The target is a bacterial plasmid stabilization protein.

Target sequence: MYKAIFHKDAVKFYKRADTNLRKRINSAIEIILQNPRYHIHIKKLHGDLSNMYRYRLGDIRIIYEIHADIETIRIKVIEQRGSTYK

Starting nanobody, numbered sequentially along its chain: QVQLVESGGGVVQPGRSLRLSCAASGFTFDILMMGWYRQAPGKQRELVASIADIIERINYADSVKGRFTISRDNSKNTMYLQMNSLKPEDTAVYYCATDVVFSLRGDNFSHWGQGTQVTVSS

The predicted pose of the binder on its target:
Amino acid sequence: MYKAIFHKDAVKFYKRADTNLRKRINSAIEIILQNPRYHIHIKKLHGDLSNMYRYRLGDIRIIYEIHADIETIRIKVIEQRGSTYK
Amino acid sequence: QVQLVESGGGVVQPGRSLRLSCAASGFTFDILMMGWYRQAPGKQRELVASIADIIERINYADSVKGRFTISRDNSKNTMYLQMNSLKPEDTAVYYCATDVVFSLRGDNFSHWGQGTQVTVSS
């Protein structure tokens, strides 16, 4: 089972989220850590040389890297829908 | 130069309570995981309880469920273990542990305190 490290912005996003959104993020992280490569909500990004993946369910998107040599997932981005619009 | 300082250990009679504290300092990253371990004489160190700052996960060993409560005050970077209904088998050195890495199992910590003795006897 993989461990996770989180980019500081992902931690900030999580801590500002309401209870319902946190529960949805919790479920997503559990899926990623149990099987980070193969899931109906997970796709690999940026071709073969990238270790980057995307989890997407509804309006939640999580971008992460797999570091298999140390059994660690680096969670880079957590965001809700396409709301990077400002 | 991470520092973890435990306090609150002591000698108590069975059925009484103790509250352990662990103050953490010197971290340059957010502490994501904190936990309490214990080690009795001649036994291996075991996880008692752990709490995560993210994913909202708390774990307890089966032997302490319903009697012990872990909590965390992030404004003070301090973790607590409230130990109620203490039994002689709870006698051990209790260690605070922390990590900046999250684990679903709530184990495998990289930073450790010096330990505080808890003795439960008549």

All structures and binding changes here are computed predictions, not experimental observations.

Does the L32Y/N108D variant gain or lose affinity compared with the starting nanobody, our first template? The swaps lie in CDR1 and CDR3, and since the template cannot be placed reliably on the target, neither old residue has known contacts.

It is predicted to lose affinity, so the template stays. The variant's placement is also uncertain, and no contacts tell us whether the larger ring or the added charge is responsible.

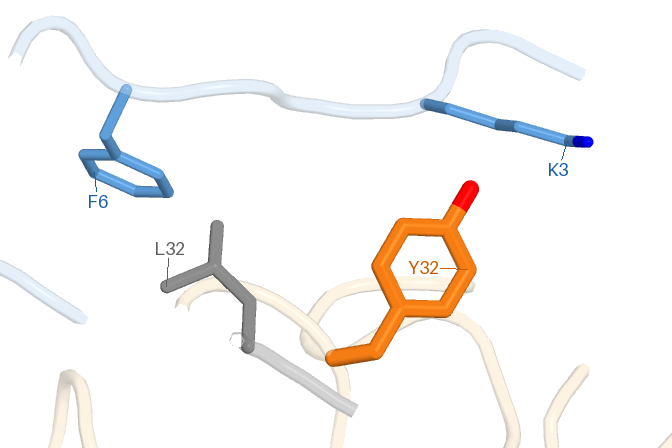
L32Y is shown near target K3 and F6, with the old side chain gray, the new one orange and target residues blue. Throughout, dashed lines are the polar contacts of just the one model drawn; the text counts only contacts that most of the models share.

Is F102T likely to strengthen binding? This step replaces a CDR3 phenylalanine, whose partners are unknown, with a small, polar threonine.

No, it is predicted to weaken binding, and the swap is dropped. There is still no dependable model of the complex, so we can only guess that a hydroxyl suits this position poorly.

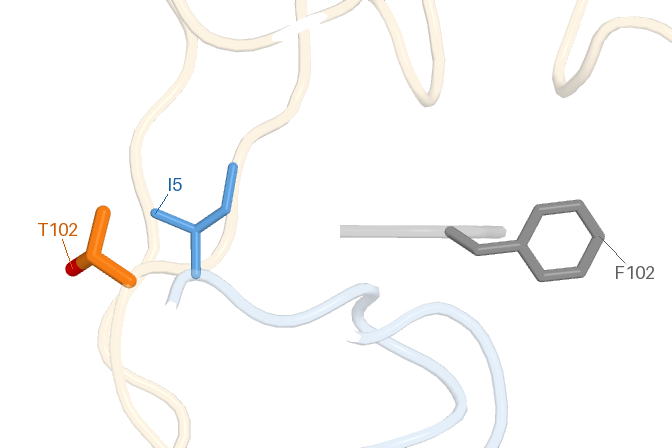
F102T is shown near target I5, with the old binder laid onto the new pose.

Is R57K/F102V likely to harm binding? It keeps a positive charge in CDR2 and puts valine in place of the same CDR3 ring. Neither old residue has contacts we can trust.

No, a large benefit is predicted, and this variant becomes the template. The nanobody now has a well-defined position: V102 forms a backbone-to-backbone hydrogen bond with target A4 and rests against target F6, both in a strand. Binder K57 finds no lasting partner. A compact, nonpolar side chain may let the backbones meet where phenylalanine is too bulky and threonine too polar, though this step alone cannot divide the credit between the swaps.

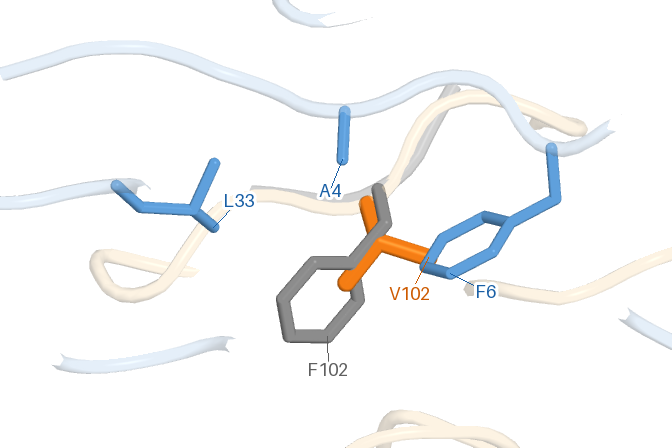
F102V is shown with target A4, F6 and L33.

What does L32I/D53A do to target engagement? In the template, L32 lies against target F6 and V11, while D53 in CDR2 forms a salt bridge with target K15.

Much weaker engagement is predicted, and neither swap is kept. The nanobody can no longer be placed with confidence. A hydrophobic side chain is reshaped and a charge removed at once, so the cause remains open.

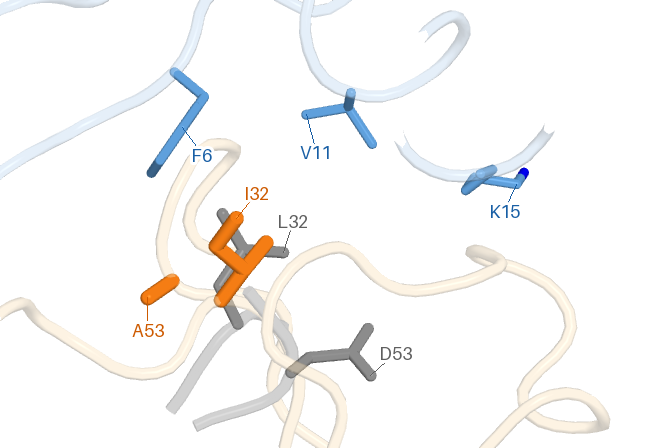
L32I/D53A is shown with target F6, V11 and K15.

Is L32I alone a gain-of-affinity swap? The leucine it replaces spans target F6, on the strand, and V11, on a helix.

No, it sharply reduces predicted affinity, and the template stands. This swap is enough to leave the complex undefined, so the previous step says little about D53A. Isoleucine is as large as leucine but branches closer to the backbone, which suggests that shape matters here as well as hydrophobicity.

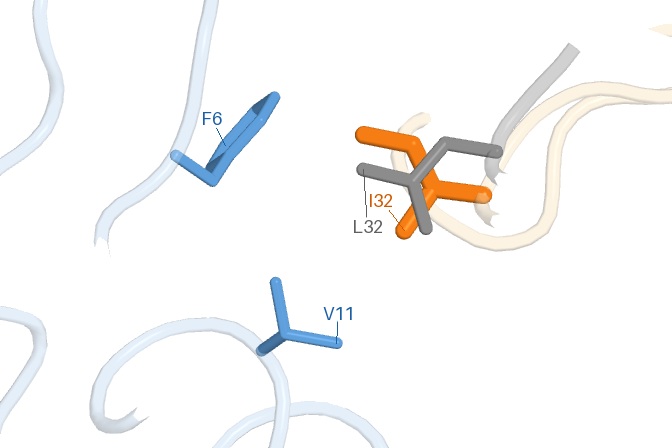
L32I is shown with target F6 and V11.

Can you tell whether E56D/N108G loses or gains affinity relative to the template? Binder E56, in CDR2, makes a salt bridge with target R22 and a hydrogen bond to target N26, and binder N108 leans on target K3.

It is predicted to lose a great deal, and the pair is set aside. No reliable arrangement remains to inspect. Shortening both side chains may loosen two parts of this template's interface together, but neither swap can be blamed individually.

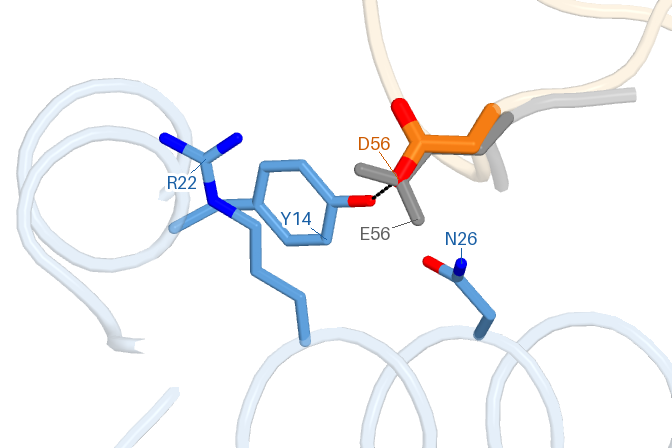
E56D is shown with target Y14, R22 and N26.

Does the I54L variant gain or lose affinity? I54, in CDR2, sits against a hydrophobic patch made of target F6, V11 and Y14.

It loses heavily in the prediction, so isoleucine stays. Merely moving a branch along the side chain makes the nanobody's position uncertain. The patch probably needs a close match to the shape of isoleucine.

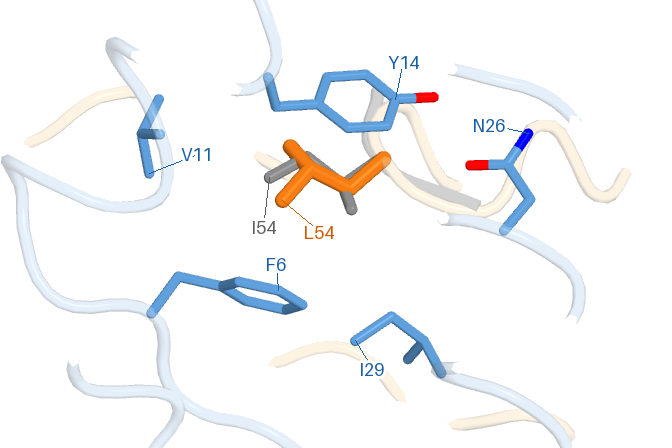
I54L is shown among target F6, V11, Y14, N26 and I29.

Is I54F/N108D likely to strengthen binding? An aromatic ring replaces the isoleucine touching target F6, V11 and Y14, and an acid replaces the asparagine beside target K3.

No, predicted binding is far weaker, and the template is unchanged. Ring stacking and a new charge pair sound attractive, but the variant yields no trustworthy complex. Phenylalanine may fit the patch poorly, although N108D could also contribute.

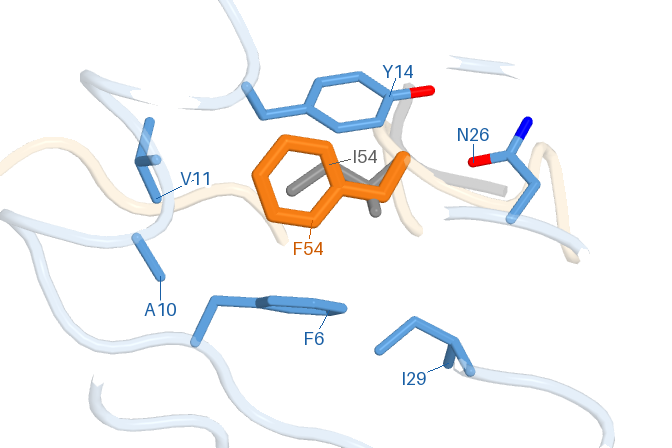
I54F is shown among target F6, A10, V11, Y14, N26 and I29.

Is I54H/E56L likely to be harmful? It alters both the binder's contact with target F6, V11 and Y14 and its polar links to target R22 and N26.

Yes, it is predicted to be very harmful to binding, and both swaps are discarded. With no clear placement, the reasons are inferences: histidine brings a polar ring to a hydrophobic patch, and a leucine side chain can form neither a salt bridge nor a hydrogen bond.

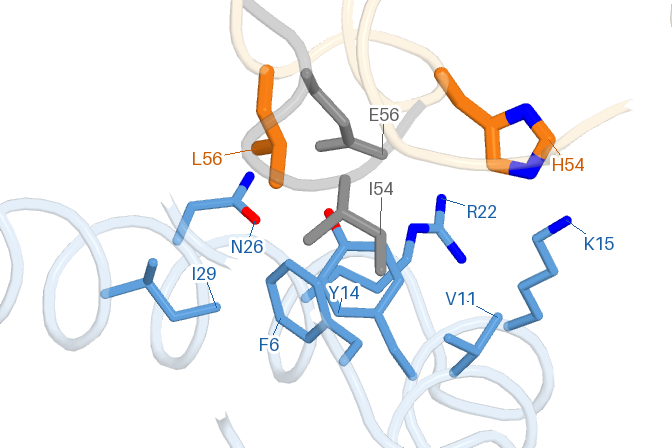
I54H/E56L is laid onto the earlier design's pose, near target F6, V11, Y14, R22 and N26.

What would you expect I55L/V101A to do to engagement? In CDR2, I55 hydrogen-bonds through its backbone to target Y14 and N26 and touches target I29 and E30. In CDR3, V101 lies against target K3 and I5.

Stronger engagement is predicted, and this becomes the template. L55 keeps the backbone bonds and now rests on target N26 and I29, while A101 touches only K3. Elsewhere, binder K57 settles against target E30 and gains a salt bridge with it, and binder I54 loses touch with target V11. CDR2 may be seated better along the helix, through either swap or both.

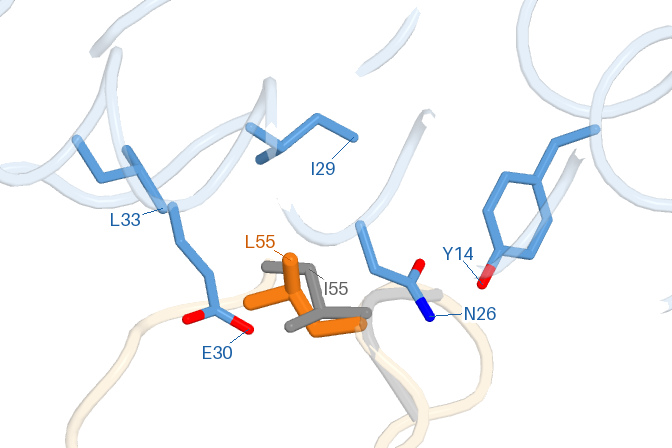
I55L is shown with target Y14, N26, I29, E30 and L33.

Does E56D/S103N bring a gain of affinity? E56 still pairs with target R22 and N26, and S103 in CDR3 contacts target K3.

No, predicted affinity is about unchanged, so the template stays. D56 keeps the hydrogen bond to N26 but loses the bridge to R22, and N103 still meets K3. Binder K57 no longer packs against target E30, though their salt bridge survives. The R22 bridge thus seems dispensable in this setting.

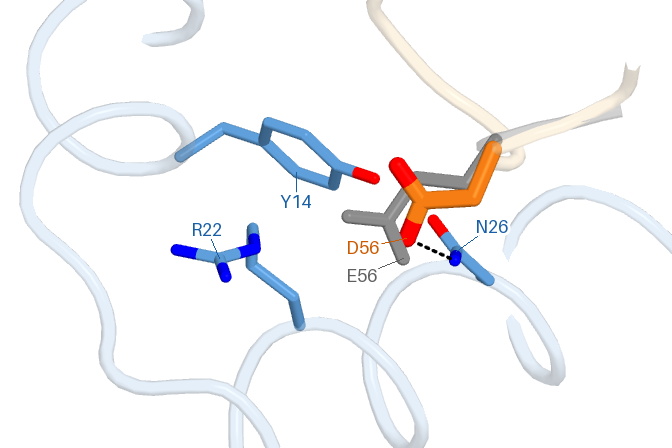
E56D is shown beside target Y14, R22 and N26.

Would you say L55H/D99Y loses or gains affinity? L55 nestles against target N26 and I29, with backbone bonds to Y14 and N26, whereas D99 in CDR3 only grazes target K3.

It is predicted to lose substantially and is not carried forward. The complex becomes poorly defined. Histidine may suit the helix surface less well than an aliphatic side chain, or tyrosine may crowd CDR3.

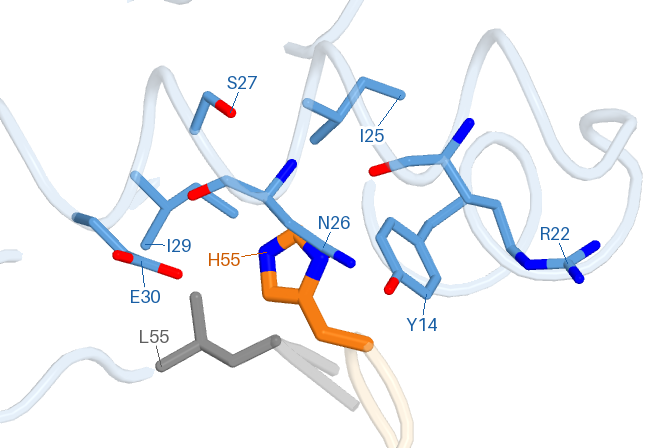
L55H is laid onto the earlier design's pose, near target Y14, N26, I29 and E30.

Does K57R, which restores the starting residue, gain or lose affinity? The template's lysine lies against target E30 and forms a salt bridge with it.

Neither; predicted affinity is roughly conserved, and lysine stays. Arginine keeps the salt bridge without the packing, so either positive side chain appears to serve. This points to F102V as the main source of the earlier R57K/F102V gain, although the template has changed since then.

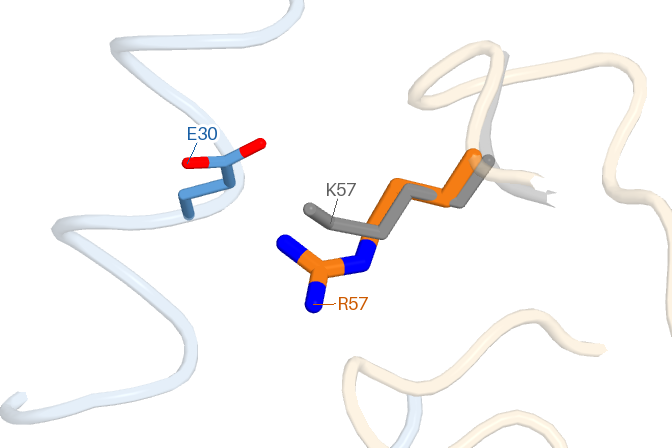
K57R is shown with target E30.

Is N108G likely to strengthen binding? In the current template, this CDR3 asparagine just brushes target K3.

No, it is predicted to be about neutral and is not adopted. G108 makes a backbone hydrogen bond to K3, and the side chain seems to matter little. Both halves of E56D/N108G are therefore tolerated in separate variants. Their earlier loss may reflect the combination or the older template; the contacts do not settle which.

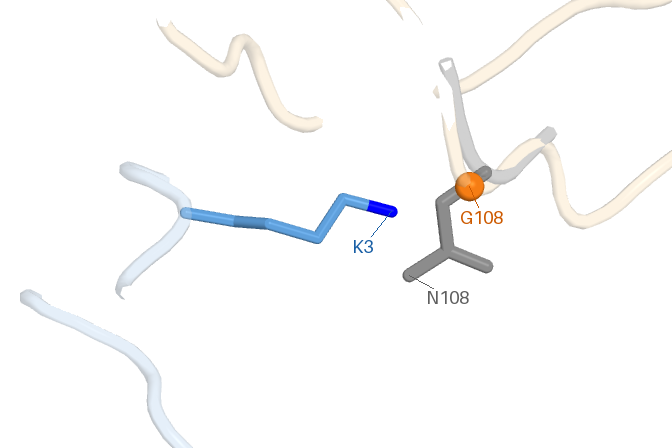
N108G is shown with target K3.

Is D53I likely to harm binding? It puts a hydrophobic side chain in place of the CDR2 aspartate that forms a salt bridge with target K15.

No, it is predicted to help, and the variant becomes the template. The bridge is gone and I53 makes only glancing contact with target Y14, so the contacts do not explain the gain well. Perhaps isoleucine steadies the loop, or the aspartate pays more to shed water than its bridge returns.

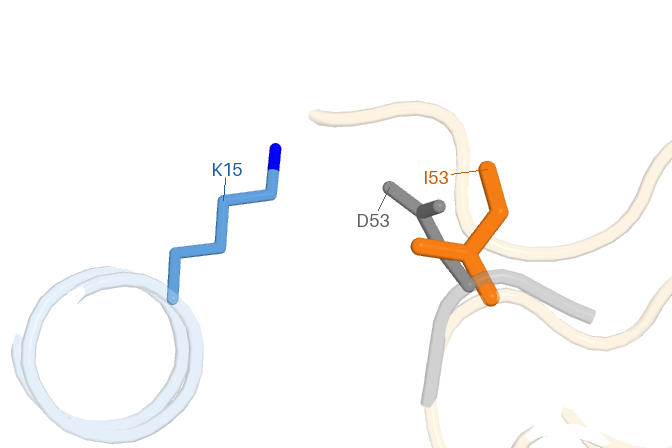
D53I is shown with target K15.

What is the consequence of L32Y/L55Y for engagement? L32 touches target F6 and V11, while L55 lies on target N26 and I29 and bonds through its backbone to Y14 and N26.

Far weaker engagement is predicted, so both leucines remain. The variant has no dependable position on the target. Tyrosine may be too large or polar for one or both sites, in keeping with the losses in other variants that put rings there.

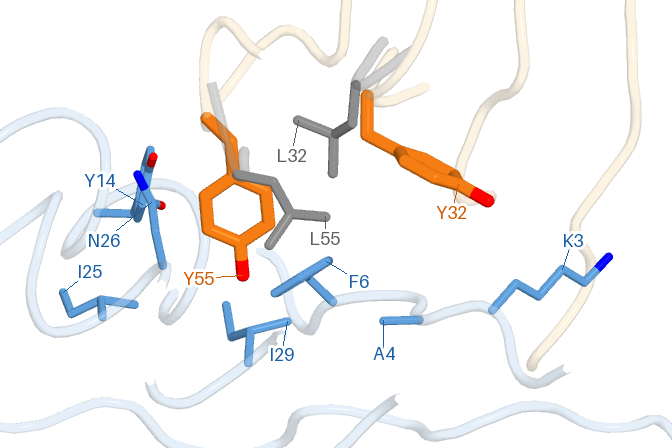
L32Y/L55Y is laid onto the earlier design's pose, near target F6, Y14, N26 and I29.

Is I53H/I54Y a gain-of-affinity pair? I53 lightly touches target Y14, and I54 fits against target F6 and Y14.

No, it greatly reduces predicted affinity, and the template is retained. The modelled complex is too uncertain to supply new contacts. Every variant that replaces I54 fares badly, which makes tyrosine a likely cause, but histidine may share the blame.

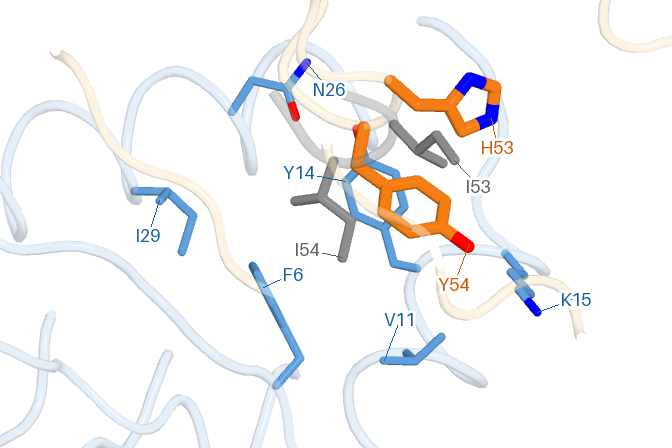
I53H/I54Y is shown with target F6, V11, Y14 and K15.

The best design overall carries D53I/I55L/R57K/V101A/F102V. It has a confidently modelled interface and is predicted to bind far better than the start.

Its sequence is: QVQLVESGGGVVQPGRSLRLSCAASGFTFDILMMGWYRQAPGKQRELVASIAIILEKINYADSVKGRFTISRDNSKNTMYLQMNSLKPEDTAVYYCATDVAVSLRGDNFSHWGQGTQVTVSS

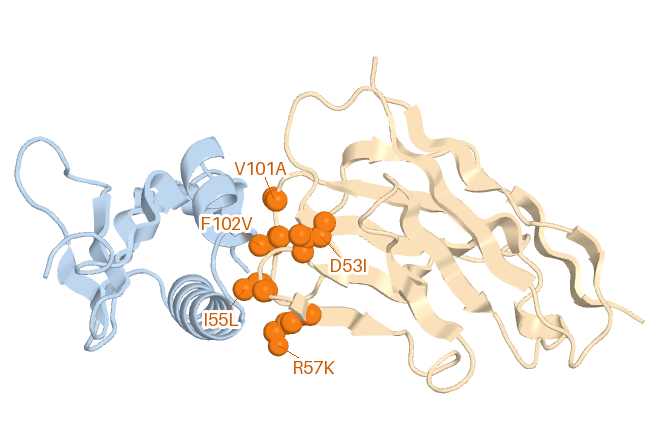
The whole final complex is shown with the target pale blue, the binder pale orange and the side chains that differ from the start as orange spheres.

The predictions favor a binder that covers target F6, V11, Y14 and I29 with closely fitting aliphatic side chains: leucine at 32, isoleucine at 54 and leucine at 55, the last supported only together with alanine at 101. In CDR3 they favor a compact, nonpolar valine at 102, whose backbone pairs with target A4. Binder A101 and S103 lie against target K3, and binder L104, never varied, meets target E30, L33 and Q34.

Around this core, binder D30, E56 and K57 pair with target K15, R22 and E30, respectively. D30 is untested, position 56 can accept a shorter acid in at least one setting, and 57 takes lysine or arginine. Not every salt bridge is worth keeping, since isoleucine is favored over aspartate at 53. The predictions argue against threonine or phenylalanine at 102, against exchanging leucine and isoleucine at 32 or 54, and, on the evidence of paired swaps, against rings at 32, 54 and 55.